Mutational analysis of a minibinder against a NIPSNAP domain-containing protein

The target is a NIPSNAP domain-containing protein from the Terrabacteria group, and the binder is a helical minibinder of 67 residues.

Target sequence, possibly a single domain: MKIELSRFRVRDGKSEVVDMWMNFLNEYMEDVLLTLDREKMYVETIFREKSDNAEYLYWYSIQGENGINVEDSNSWIDKKHLEYWDECIGKNYHVDMSMQVSMIPHHIAKLMTDNTKA

Starting binder sequence: NSLSNLPSAAFRLLLRRLRRLAAAAGGESSDEAMRAIEAEGAKWVRRLGGNDADVEEIKRRVRELFQ

Folding the sequences together gives this model.
Amino acid sequence: MKIELSRFRVRDGKSEVVDMWMNFLNEYMEDVLLTLDREKMYVETIFREKSDNAEYLYWYSIQGENGINVEDSNSWIDKKHLEYWDECIGKNYHVDMSMQVSMIPHHIAKLMTDNTKA
Amino acid sequence: NSLSNLPSAAFRLLLRRLRRLAAAAGGESSDEAMRAIEAEGAKWVRRLGGNDADVEEIKRRVRELFQ
Repeated sequence: MKIELSRFRVRDGKSEVVDMWMNFLNEYMEDVLLTLDREKMYVETIFREKSDNAEYLYWYSIQGENGINVEDSNSWIDKKHLEYWDECIGKNYHVDMSMQVSMIPHHIAKLMTDNTKA
Repeated sequence: NSLSNLPSAAFRLLLRRLRRLAAAAGGESSDEAMRAIEAEGAKWVRRLGGNDADVEEIKRRVRELFQ
């Protein structure tokens, strides 16, 4: 199980495009969840911070092992997701945070790693 | 070129796209499809701010998809 948190800076003037990006992910959530399940991405959560001088996205993920190949049925969603990233995220800034402690109850961790859908 | 410049989340998102392209290429000539997908991956690595090491890694990962 791989647990990551990274901070990215939103490019100047792209706040409204980030709004569109987040709405897009929420609108197509069922397709997003299908892709995450196949790739063993148990959790992917994006947080947003606005301040007077900067805007950040925090990217939190919990990924398992042995993800499988994805069928082409949702390729346009992945393409658009990547295009939003390219437009919104500053290319010369990211901070990868050191995970210290992850507290996941055993019954929850079992559901994440279980091959049988609950 | 000793250090990756591409953040892990960006790399995963790009690789997700490339896997879908590889799956769509199915029973075609694997060398031709692989080279086209490598080129697409390299293009996106540069567009996302990656360096030569990131390009080499994405190409390696694409080759693994074909075998």

The target site combines strand residues (including E4, S6, F8, W59 and H94), helical residues (including T35, E39, D78, K79, L82 and W85) and a loop spanning N69 to N74. All structures and binding outcomes described here are computed, not measured.

1. The A10Q mutation is predicted to leave the starting binder less able to bind the target. A10, in binder helix 1, rests against target W85. The larger, polar glutamine may fit poorly here, but the variant cannot be placed reliably on the target, so its contacts are unknown.

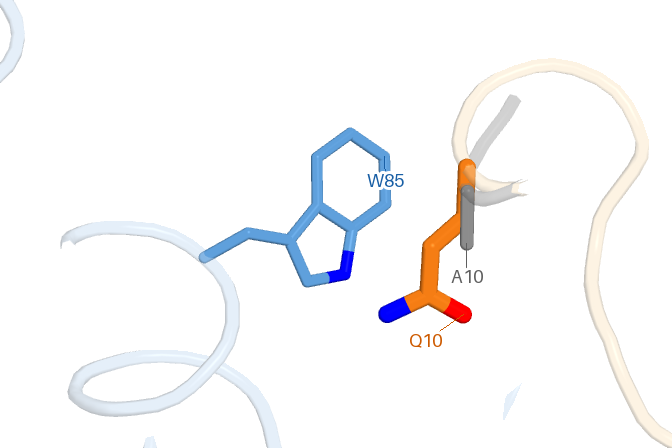
A10Q beside target W85, with the old side chain in gray, the new one in orange and the target in blue. Throughout, dashed lines are the polar contacts of just the one model drawn; only those that persist from model to model count as bonds in the text.

2. R17Y is expected to benefit binding relative to the starting design. In helix 1, the arginine lies against target K79, bringing like charges together. Tyrosine keeps that contact and also meets target D78 and L82, probably relieving repulsion while covering nonpolar surface with its ring. This design becomes the running best.

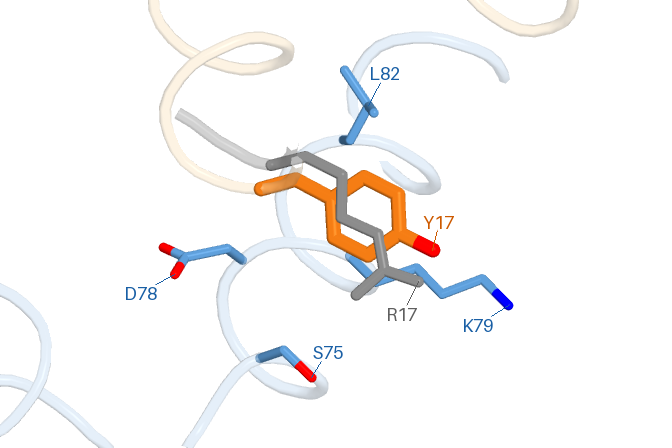
R17Y with target S75, D78, K79 and L82.

3. On the Y17 background, A10Q is predicted to weaken binding. Glutamine still touches target W85, but binder A9 loses target F8 and binder L13 loses target W85. The longer side chain appears to disturb its neighbors' packing, and it is not kept.

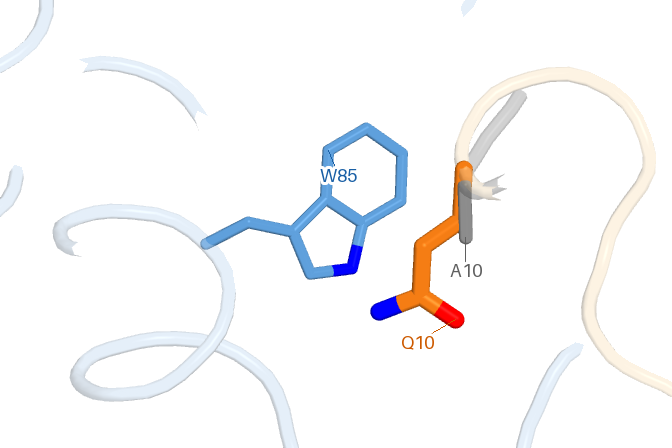
A10Q with target W85.

4. The model suggests that P7S/A9P/Y17R lowers affinity. Binder S7 and P9 touch the same aromatic target residues as their predecessors, while R17 again sits near the positive charge of target K79. Binder L14 also loses target L82, and binder R16 its salt bridge to target E44. Reversing design 2 plausibly explains the decline, although the mutations are not separated here. The running best stands.

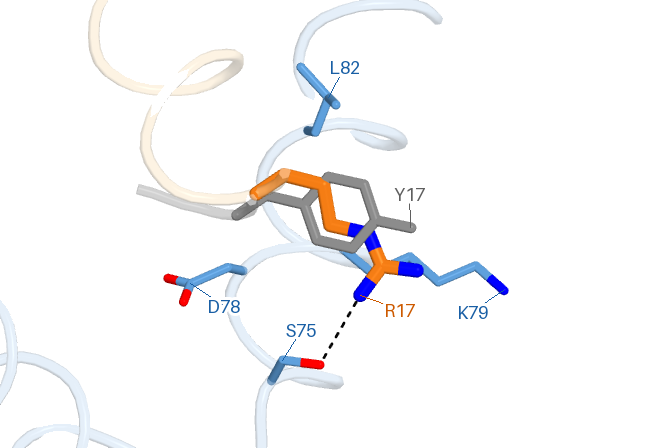
Y17R with target S75, D78, K79 and L82.

5. Compared with the running best, the binder carrying S2P shows essentially no change in predicted affinity. Neither serine nor proline in this N-terminal loop engages the target consistently, and the lost contact between binder R20 and target N74 seems to matter little. The mutation is not adopted.

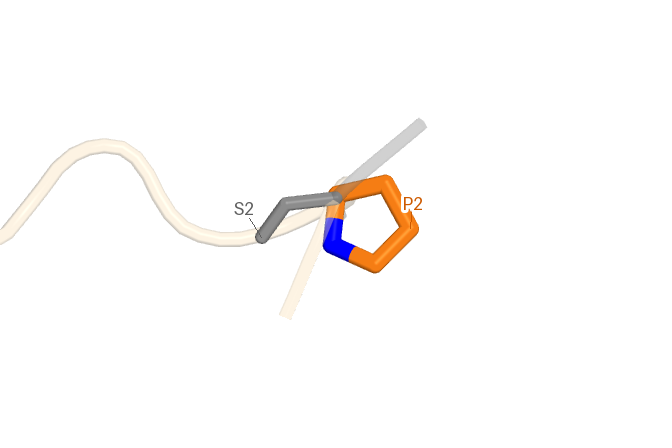
S2P, with no target residue near enough to be drawn.

6. The R19I variant is expected to be less able to bind the target. Isoleucine in helix 1 trades a salt bridge with target E39 for nonpolar contact with target I68 and V70. This packing apparently cannot replace the charge pair, even with a new hydrogen bond from binder R12 to target S61. Arginine is retained.

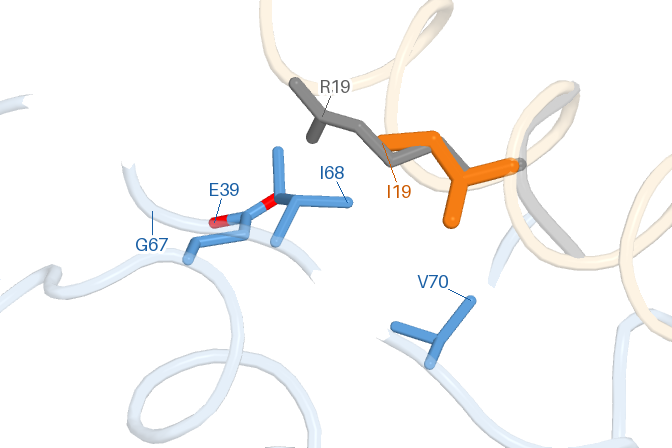
R19I with target E39, G67, I68 and V70.

7. Relative to the running best, P7S/S8P/A9P is predicted to be highly beneficial for binding. Binder S7 stays against target F8 and H94, binder P8 replaces a hydrogen bond to target E4 with packing, and binder P9 reaches target S6 as well as F8, W59 and W85. Further along helix 1, binder L13 shifts from target W85 to D78, and binder R16 exchanges its salt bridge with target E44 for one with D78. Serine often caps a helix and proline suits the first turn, so together they may stabilize the start of the helix and adjust its seating. All three mutations are carried forward.

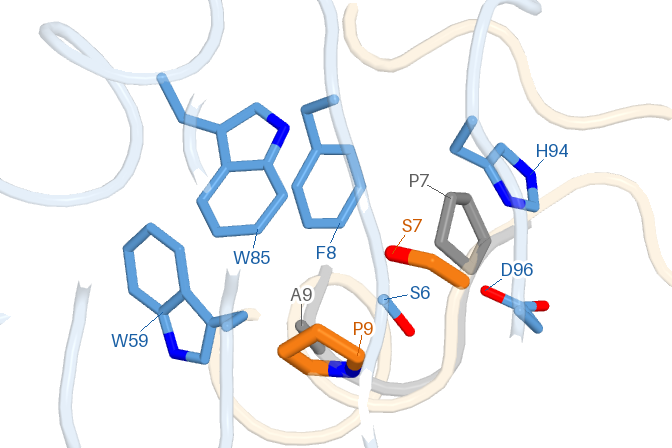
A9P and P7S with target S6, F8, W59, W85, H94 and D96.

8. A10Q/D31E/K43D is predicted to leave binding about unchanged. Binder Q10 now reaches target F8 as well as W85, and binder L13 regains target W85. Positions 31 and 43 in binder helix 2 make no lasting target contact before or after. The mutations may be individually neutral or may offset one another, and the set is not adopted.

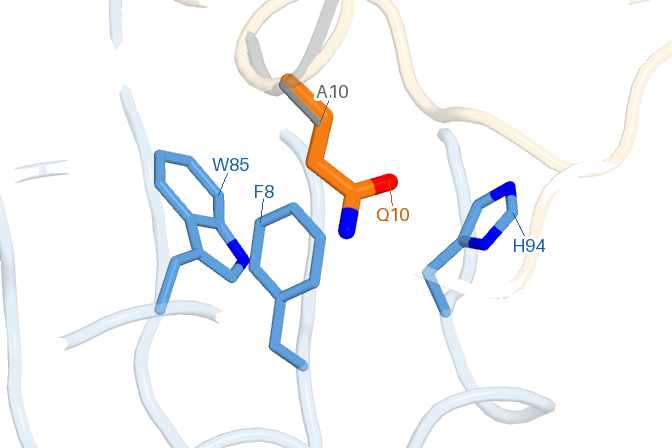
A10Q with target F8, W85 and H94.

9. The model suggests that S7P/P9A/S29D leaves affinity far lower than before. Alanine at binder position 9 no longer reaches target S6, binder L13 loses target D78, and the salt bridge from binder R16 returns from target D78 to E44. Binder loop position 29 stays off the interface, so the partial reversal of design 7 is the likelier cause. The running best is unchanged.

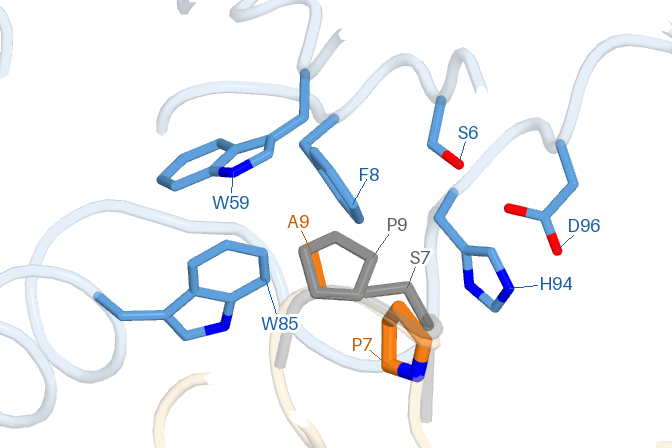
P9A and S7P with target S6, F8, W59, W85, H94 and D96.

10. Against the running best, the binder carrying L13E/L14S/R20V shows a large loss of predicted affinity. Beforehand, binder L13 and L14 both cover target L82, while binder R20 forms a hydrogen bond to target T35 and salt bridges to D72 and D78. No dependable bound arrangement emerges for the variant, which is discarded. Removing nonpolar packing and a positive charge, while placing glutamate near target D78, probably undermines the center of the interface.

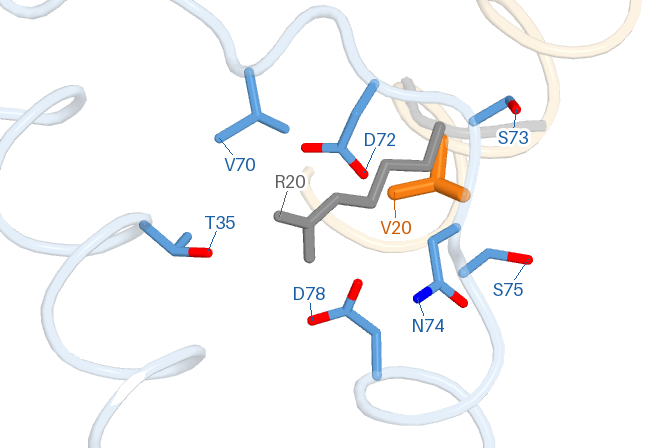
R20V, overlaid on the earlier design's pose, with target T35, V70, D72, S75 and D78.

11. The L13N/R16I/L21Y variant is predicted to be much less able to bind. Binder N13 keeps target H81 but loses D78 and L82. Binder I16 touches target E39 but cannot form the arginine's salt bridges to E39 and D78. Binder position 21 only grazes target S75 with either side chain, which points to positions 13 and 16 as the probable source of the loss. None is kept.

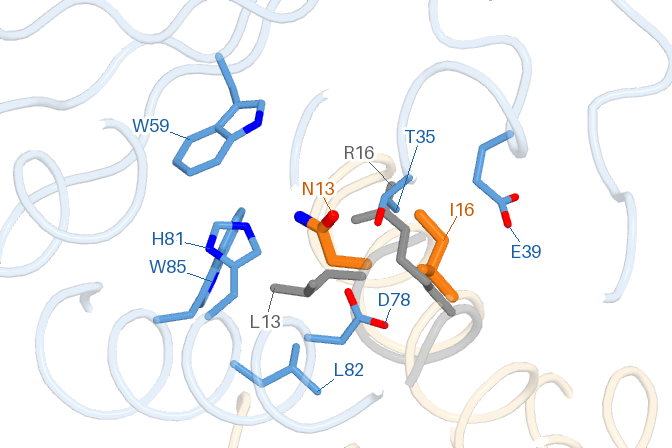
L13N and R16I with target T35, E39, W59, D78, H81, L82 and W85.

12. P8S/P9Q/A53E is expected to be strongly detrimental to binding. Binder S8 and Q9 form hydrogen bonds to target E4 and S6, respectively, and position 53 in binder helix 3 remains outside the interface. However, binder L13 loses target D78 and L82, and binder R16 its salt bridge to D78. The new hydrogen bonds seem a poor exchange for the seating obtained with the prolines, which are retained.

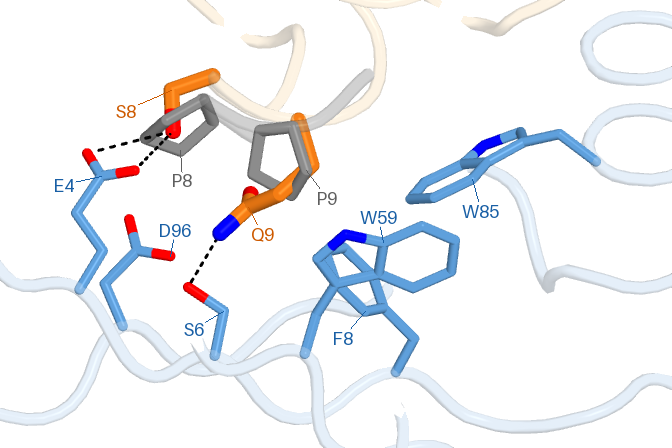
P9Q and P8S with target E4, S6, F8, W59, W85 and D96.

13. In the computational screen, L14I/A24I/G49L is predicted to weaken binding greatly. Binder I14 still meets target L82, and binder positions 24 and 49 only brush the target before and after, so the local contacts do not explain the size of the effect. Binder L13 again loses target D78, as does the R16 salt bridge. Beta-branched residues in helix 1, or the loss of a flexible loop glycine, may distort the binder. The design is dropped.

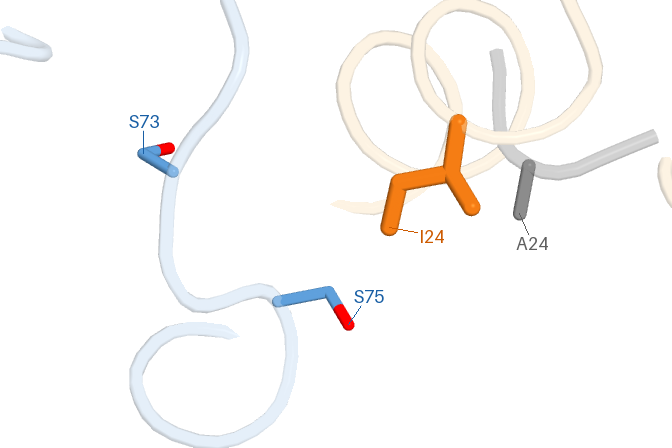
A24I with target S73 and S75.

14. Modelled affinity is far lower with P9A/R16F/R19V. Binder A9 keeps only target W59. Binder F16 lies against target E39 and I68 without the former salt bridges, and binder V19 meets target V70 in place of a hydrogen bond to N69. Although binder R20 now pairs with target E39, it loses its hydrogen bond to T35. Losses at both the aromatic and polar patches probably contribute, and the running best stands.

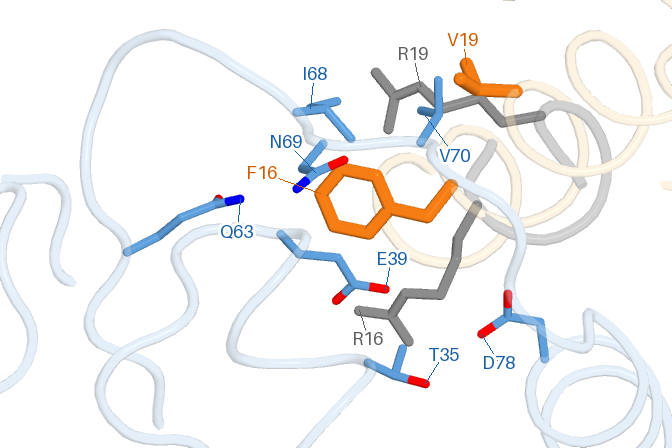
R16F and R19V with target T35, E39, I68, N69, V70 and D78.

15. Compared with the running best, the binder carrying S7L/P9S/A24S shows a large drop in computed affinity. Binder L7 adds target W85 and K91, while binder S9 forms a hydrogen bond to target W85 but loses S6 and W59. Binder position 24 remains marginal. Binder P8 leaves target E4, and target D78 loses its packing with binder L13 and its salt bridge with binder R16. The added contacts apparently cannot offset an altered helix start, and the set is rejected.

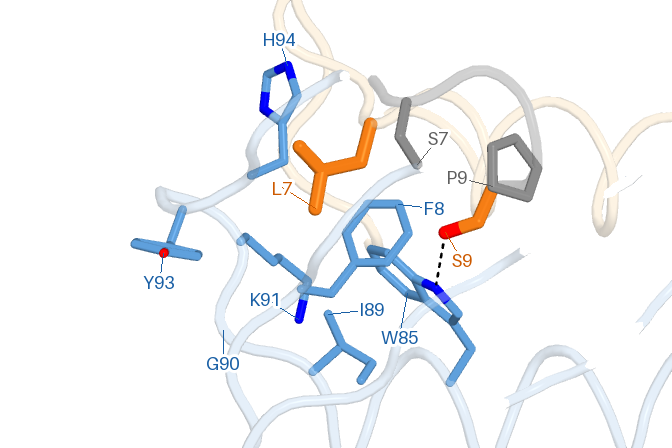
S7L and P9S with target F8, W85, K91 and H94.

16. The S2P/A10Q/S29D variant is predicted to be better able to bind the target. As in design 8, binder Q10 adds target F8 and binder L13 regains target W85. Binder S7 also gains hydrogen bonds to target S6 and D96. The contrast with designs 1 and 3 suggests that glutamine is accommodated once the helix start is remodelled. Binder loop positions 2 and 29 have no persistent target contact but could act indirectly, so the gain belongs to the set, which joins the running best.

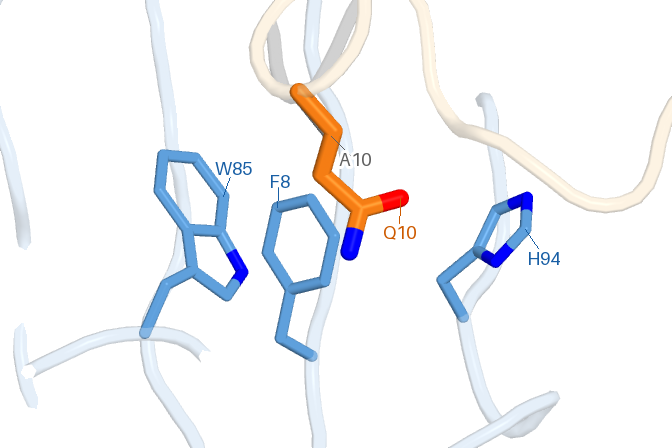
A10Q with target F8, W85 and H94.

17. Relative to the running best, K43D is predicted to be detrimental to binding. Neither side chain at this helix 2 position engages the target steadily, so direct contacts offer no explanation. Elsewhere, binder P8 gains target D96, but binder R20 loses packing against target D72 and S73, and binder A23 leaves S73. Reversing a charge may reduce attraction to the acidic site, which could also have masked a gain in design 8. Lysine is retained.

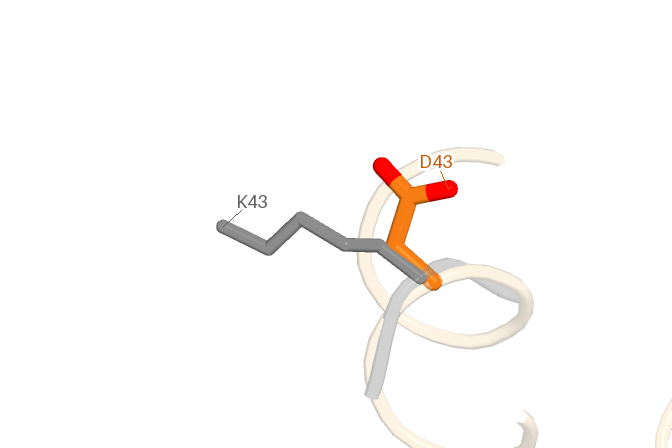
K43D, with no target residue near enough to be drawn.

The best design overall is design 16, which carries S2P/P7S/S8P/A9P/A10Q/R17Y/S29D relative to the start. It is predicted to bind far better than the starting binder, and its interface is modelled with confidence.

Final binder sequence: NPLSNLSPPQFRLLLRYLRRLAAAAGGEDSDEAMRAIEAEGAKWVRRLGGNDADVEEIKRRVRELFQ

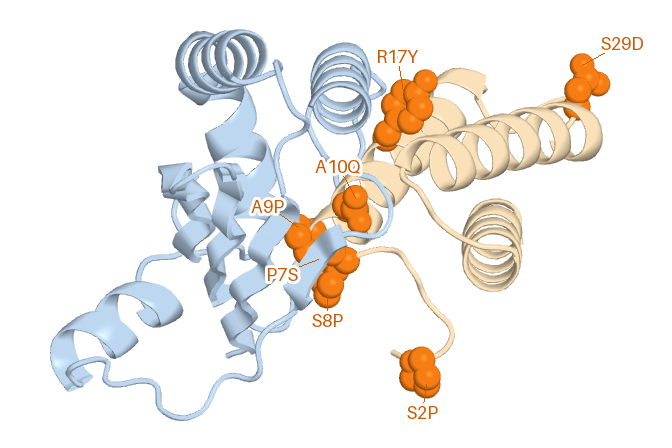
The final complex, with the target in pale blue, the binder in pale orange and side chains that differ from the start as orange spheres.

The predictions favor a binder whose first helix links the target's aromatic patch (F8, W59, W85 and H94) to its acidic patch (E39, D72 and D78). At the aromatic end, they favor binder S7, P8 and P9 as a unit, a small polar residue followed by compact, rigid rings, with Q10 accommodated only in that setting. In the middle, they favor leucines at binder positions 13 and 14 against target L82, and an uncharged aromatic residue, Y17, beside target K79. At the acidic end, they favor arginines at binder positions 16, 19 and 20 for salt bridges and hydrogen bonds. Binder R12 and R47 pair with target E4 and D86, and binder W44 and L48 add packing from helix 2, although these positions are untested.

The predictions disfavor a positive charge beside target K79, nonpolar replacements for binder R16, R19 or R20, polar replacements for the central leucines, and aspartate at binder position 43. Several of these preferences rest on combined mutations. The most consistent warning sign is a shift of binder L13 and R16 away from target D78, which accompanies large predicted losses even when new contacts form elsewhere.